User: The target is a Pirin N-terminal domain-containing protein.

Target sequence: MFKPRQIAQKFVAREQSEGAGARVYRSIGSAQLRSLDPFLVLDEASVGLPGGFPAHPHRGFETVSYMLPTSKGHFQHEDFLGNKGTLQPGDLQWMTAGRGIMHSEMPKTREPAHGLQLWVNLPKHRKMIEPRYQDVPRESVPHAFNDDKSVEALVFAGEVFGQRGPIETEAPVTSPARVSRSFDAQRARVRD

Starting minibinder: MSEKEELWKRFEKFMEGLELLPDEVEKLFREYFAKYFDMDSEQRLENIKKFFDDFEKLLKELQ

Co-folded model of the target and the binder:
Amino acid sequence: MFKPRQIAQKFVAREQSEGAGARVYRSIGSAQLRSLDPFLVLDEASVGLPGGFPAHPHRGFETVSYMLPTSKGHFQHEDFLGNKGTLQPGDLQWMTAGRGIMHSEMPKTREPAHGLQLWVNLPKHRKMIEPRYQDVPRESVPHAFNDDKSVEALVFAGEVFGQRGPIETEAPVTSPARVSRSFDAQRARVRD
Amino acid sequence: MSEKEELWKRFEKFMEGLELLPDEVEKLFREYFAKYFDMDSEQRLENIKKFFDDFEKLLKELQ
């Protein structure tokens, strides 16, 4: 049985500049909430060409990118190992950067691509593992409900409301369900 | 040591440099990688090697 998590701290994320001409609303990783172990950054971005997130590196953590189902645009990604693809509305990508990844995340068109990205720290002994991706198309994302169906959760990893997510995380077991819950809580966002 | 492993070791040094000198190293990185994904395979490899050469020179000049 899942109970709605009490909010330990609530604040309004503020818009800030990132990438090339991109603006994000950052909650985790902001001055108000610098980190929330194992989470390093949680961003909401809406960006179309010519903006985006050109070539940039990551090491020692994982990124979880979720395209909001209401997004008008798509994100394209490509990395220095030759992996590439498109995230459509409702898609999720779990990228383990491990020993290192250099990649870009660019809107496909001028239409704003709207998504969330969460950074999940890796434990010390896993920071240098080989990079990998776990892509979950929209139709494969489980939906779960609490007992009276008043709360709907998307379940990417771990177990929420008795439903298991498809993602196999490199972080300890207690982290996977928190990822799903962090994204669901962020979608109930408060903005100025 | 293989060429691939040597490039990985240089990449690891770059990531360490980014932690120590984020503004300087990020600026150099952007100069080399802004159009990286528009390059073909040979251009990409040459670009990476030139970047690492200049990165290592940058570290020497700042010591």

The structures and binding effects here are a model's estimates, plausible perhaps, but never measured. How does the mutant L7M/W8Y fare?

Advisor: It comes out ahead in the prediction and becomes the current lead. In the binder's first helix, Leu7 has no lasting contact, whereas Met7 reaches the target's Phe80 and Leu81. Tyr8 keeps tryptophan's contacts with target Phe80 and Arg99, trades Gly100 for Leu81 and Pro131, and hydrogen-bonds to Glu130. Either replacement could be responsible.

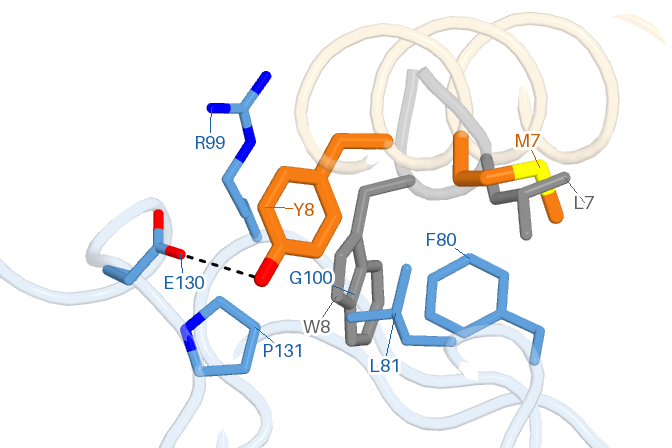
L7M/W8Y near target Phe80, Leu81 and Glu130, with old side chains gray, new ones orange and target residues blue. In every panel, a dashed line is a polar contact in that particular model; the description keeps to bonds found in a majority of the models.

User: What about F11Y/E26M?

Advisor: The prediction puts it far behind, with no reliable placement on the target. The binder's Phe11, in helix 1, nestles among target Pro57, Arg59, Phe80 and Gly100 through Met102, while its Glu26, in helix 2, pairs with target Lys10. A buried hydroxyl or the lost salt bridge could be to blame.

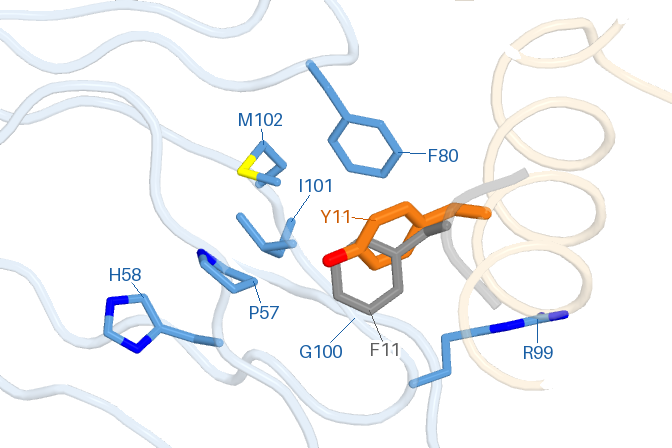
F11Y with target Pro57, Phe80, Ile101 and Met102.

User: And K4F, early in helix 1?

Advisor: It comes out far behind, and the model cannot settle on a complex. Lys4 lies against target Leu81 and forms a salt bridge with Glu130. Phenylalanine might suit the leucine, but cannot supply the charge.

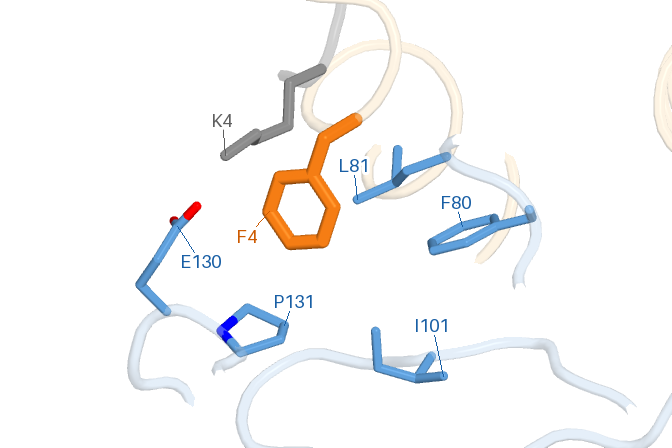
K4F laid onto the earlier pose, by target Leu81 and Glu130.

User: What does F29Y do in helix 2?

Advisor: It falls behind in the prediction. Phe29 touches the target's Phe11 and Met102, but Tyr29 holds no consistent contact. The binder shifts and its Tyr8 loses the hydrogen bond to target Glu130, suggesting that the longer side chain fits poorly.

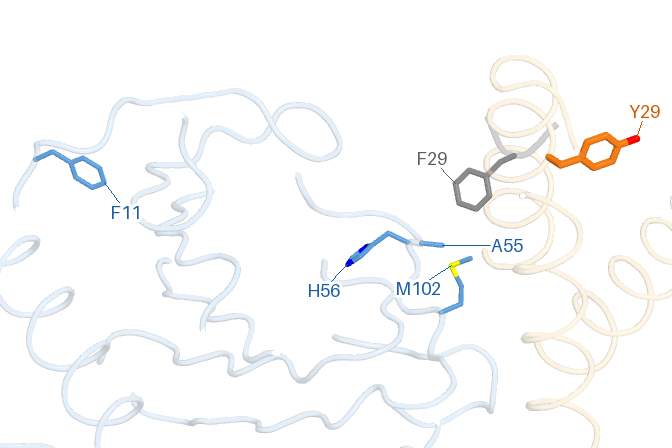
F29Y with target Phe11, Ala55 and Met102.

User: And the same replacement a turn along, F33Y?

Advisor: It comes out about level, so the current lead stays. The ring moves from target Ala55 to Pro54, while the binder's Tyr8 and Phe29 slip off Leu81 and Met102, respectively. This position apparently tolerates a hydroxyl without profiting from it.

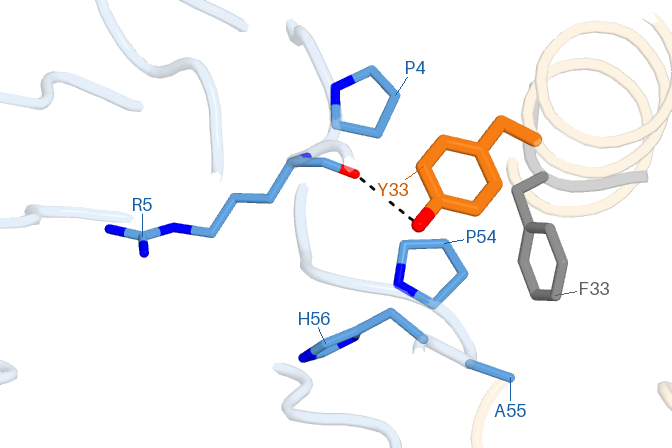
F33Y near target Pro54 and Ala55, with the old binder laid onto the new pose.

User: How does F52I do in helix 3?

Advisor: Far behind is where the prediction places it, without a dependable binding arrangement. Phe52 rests against target Phe80 and Met102. Isoleucine is hydrophobic too, but probably too short to fill that space.

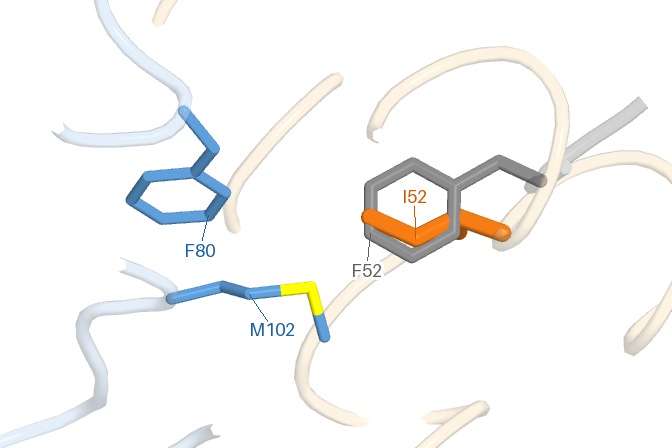
F52I with target Phe80 and Met102.

User: What happens with E26K?

Advisor: This mutant comes out far behind, its placement uncertain. Reversing the charge removes the salt bridge to target Lys10 and likely introduces repulsion. Losing this acid could also account for the F11Y/E26M result.

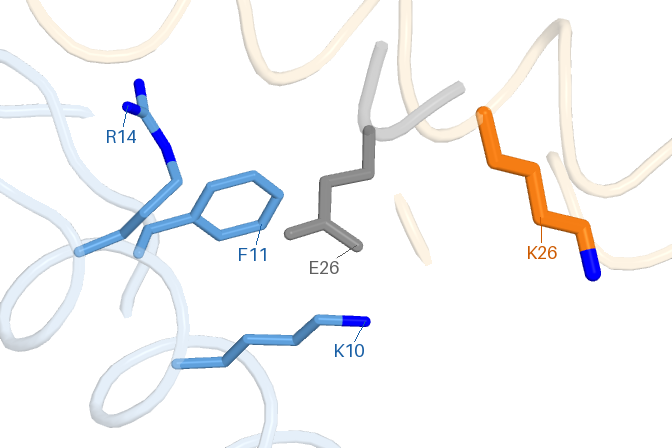
E26K laid onto the earlier pose, near target Lys10 and Arg14.

User: And E12L, in helix 1?

Advisor: It lands far behind in the prediction, with no trustworthy complex. Glu12 only grazes target Arg59 and Met128, so its contacts hardly explain the drop. A negative charge near the arginine may matter.

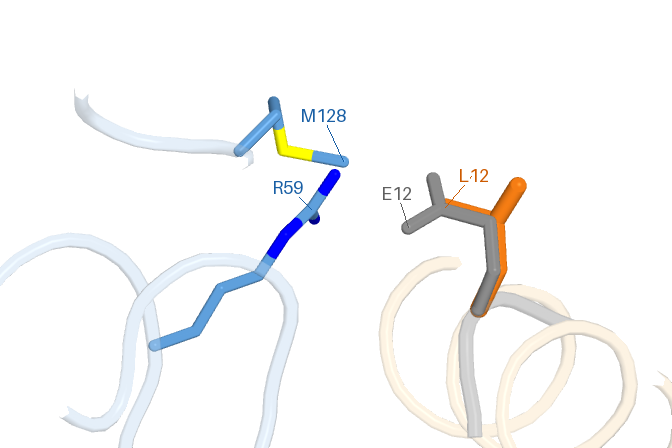
E12L with target Arg59 and Met128.

User: What about F11Q?

Advisor: The mutant comes out behind. Gln11 touches target Met102 and hydrogen-bonds to its backbone, but gives up the phenylalanine's other contacts. The binder's Met15 moves onto Gly100 and Met102, while its Tyr8 loses Phe80 and the Glu130 hydrogen bond. A polar bond seems a poor substitute for filling this largely nonpolar site.

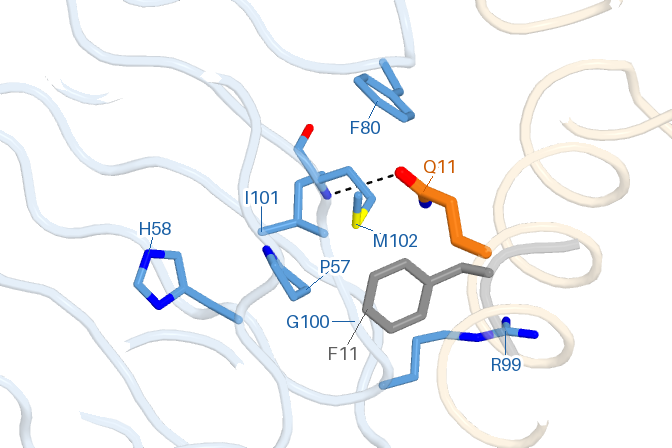
F11Q with target Pro57, Phe80 and Met102.

User: How does K9L/F37L compare?

Advisor: It trails far behind in the prediction, which finds no convincing way to dock it. Lys9, in helix 1, has no persistent target contact, and Phe37, in helix 2, leans on target Met106. Shrinking that side chain may hurt, but the replacements cannot be separated.

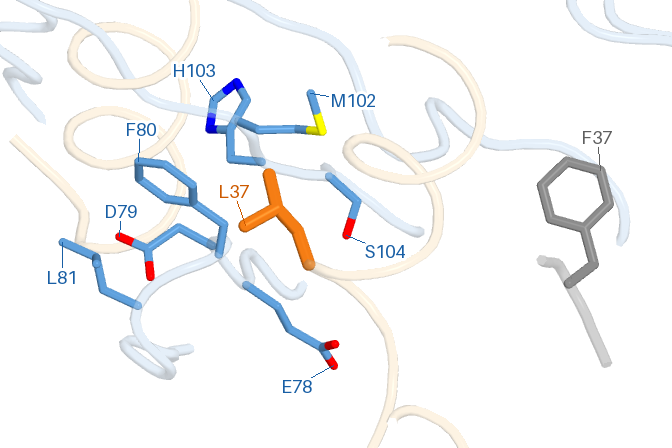
F37L laid onto the earlier pose, near target Glu78, Met102 and Ser104.

User: And F37K?

Advisor: It comes out far ahead and is now the current lead, retaining Met7 and Tyr8. Where phenylalanine meets target Met106, lysine lies along Pro50, and the binder's Arg30 gains a salt bridge to target Glu18. A flexible, charged side chain may let helix 2 settle more favorably.

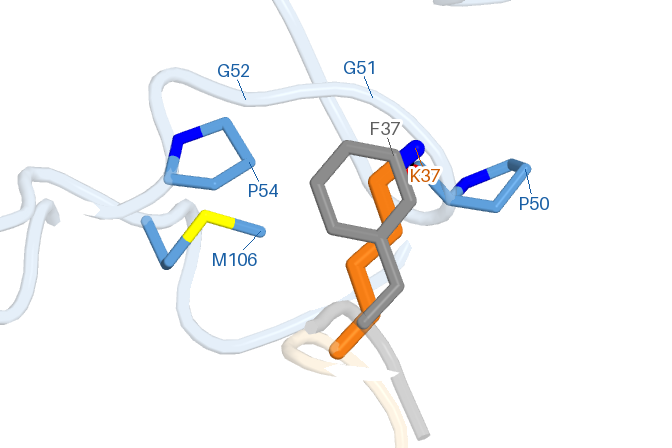
F37K with target Pro50 and Met106.

User: What does F29H do on that background?

Advisor: The prediction puts it ahead, making it the current lead. Phe29 touches target Phe11, Ala55 and Met102. His29 keeps the Phe11 contact and hydrogen-bonds to Arg14 and the backbone of Ala55. The binder's Tyr36 also reaches target Met106, and its Ser41 bonds to Gln76. The compact polar ring seems to find partners that tyrosine could not.

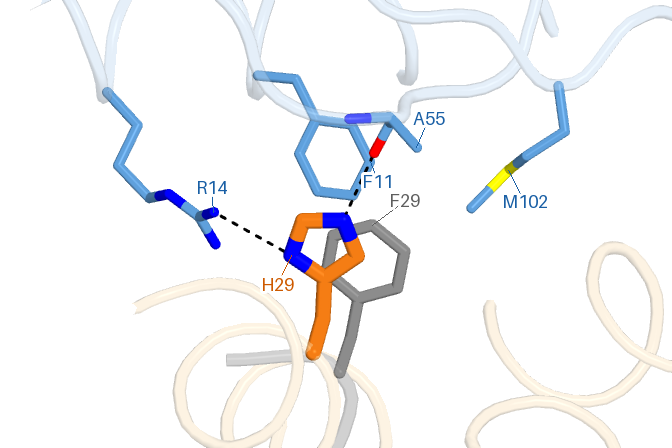
F29H with target Phe11, Arg14 and Ala55.

User: What about K37L?

Advisor: It comes out far behind. Leucine still touches target Pro50, but the binder's Arg30 loses Arg14 and its salt bridge to Glu18, and its Met15 leaves Pro4. Reaching Pro50 is evidently not enough, and lysine's charge or length may be what counts.

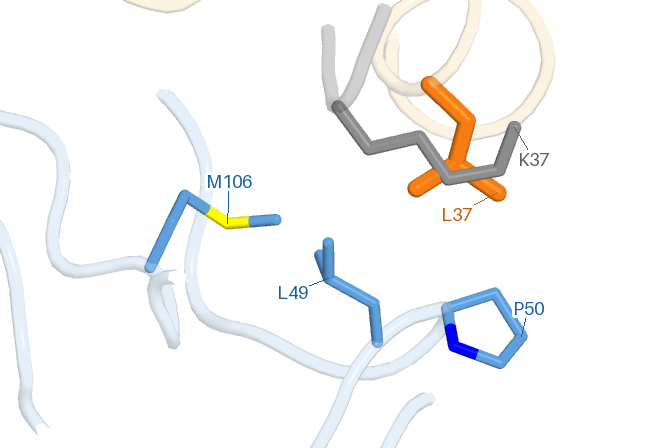
K37L with target Leu49, Pro50 and Met106.

User: How does E5W/S41H fare?

Advisor: It finishes behind in the prediction. In helix 1, Trp5 lies against target Arg99 but lacks glutamate's salt bridge to it. In helix 3, Ser41 hydrogen-bonds to target Gln76 and Glu78; His41 keeps Glu78, drops Gln76, touches Lys84 and bonds to the Gly82 backbone. The link from binder Arg30 to target Glu18 also goes. Neither replacement can be singled out.

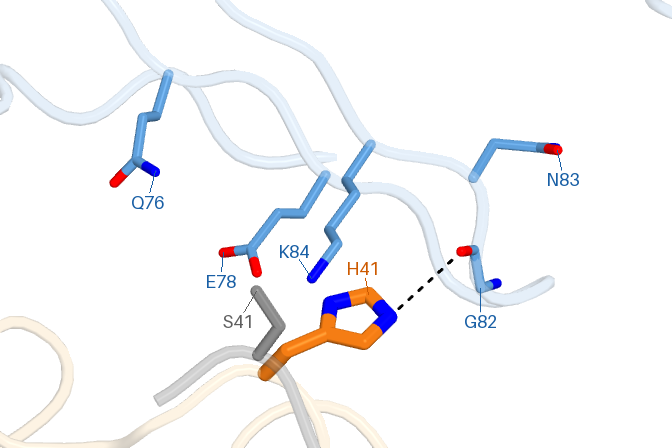
S41H with target Gln76, Glu78, Gly82 and Lys84.

User: And E5L/S41T?

Advisor: This pair also comes out behind. Leu5 merely brushes target Arg99, while Thr41 bonds to Glu78 and touches Lys84 but misses Gln76. The binder's Glu26 loses its salt bridge, which in the current lead is to target Arg14. Both paired mutants give up the Arg99 salt bridge and the Gln76 bond, so either loss could matter.

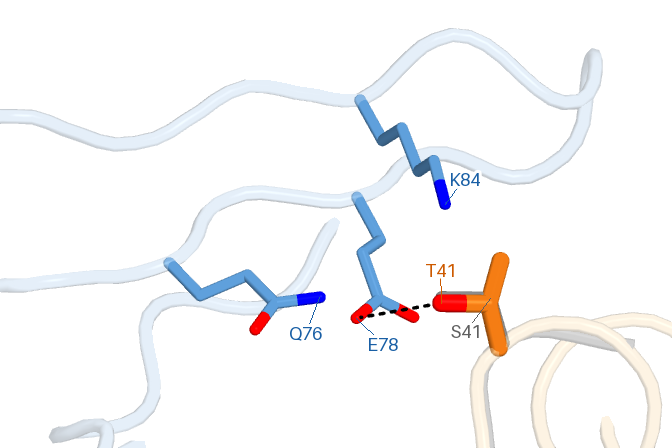
S41T with target Gln76, Glu78 and Lys84.

User: Which design is best overall, and what does this target want?

Advisor: The best carries L7M/W8Y/F29H/F37K. It comes out far ahead of the start, with a confidently predicted interface.

Final sequence: MSEKEEMYKRFEKFMEGLELLPDEVEKLHREYFAKYKDMDSEQRLENIKKFFDDFEKLLKELQ

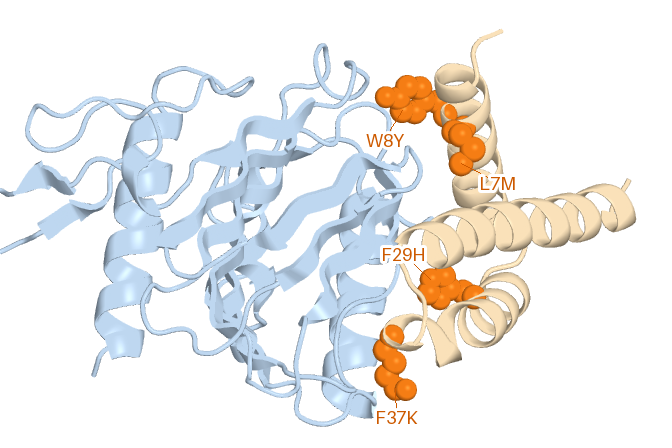
The final complex, with the target pale blue, the binder pale orange and the changed side chains as orange spheres.

The predictions favor a hydrophobic center over target Pro57, Phe80 and Met102, built around phenylalanines at binder positions 11 and 52. Beside it, the binder's Met7 and Tyr8 together cover target Phe80 and Leu81, with the tyrosine bonding to Glu130.

Around that center, they favor matched charges: binder Lys4 for target Glu130, Glu12 for Arg59, Glu26 for Lys10 or Arg14, and, less certainly, Glu5 for Arg99. Along the binder's second helix, position 29 does best with a compact hydrogen-bonding histidine, position 33 accepts phenylalanine or tyrosine, and position 37 prefers lysine, which accompanies the salt bridge from Arg30 to target Glu18. The binder's small Ser41 appears suited to target Gln76 and Glu78.

They argue against shrinking the central aromatics or making them polar, placing tyrosine at binder position 29, reversing the charge at 26, and swapping the charged residues at 4, 12 or 37 for hydrophobic ones.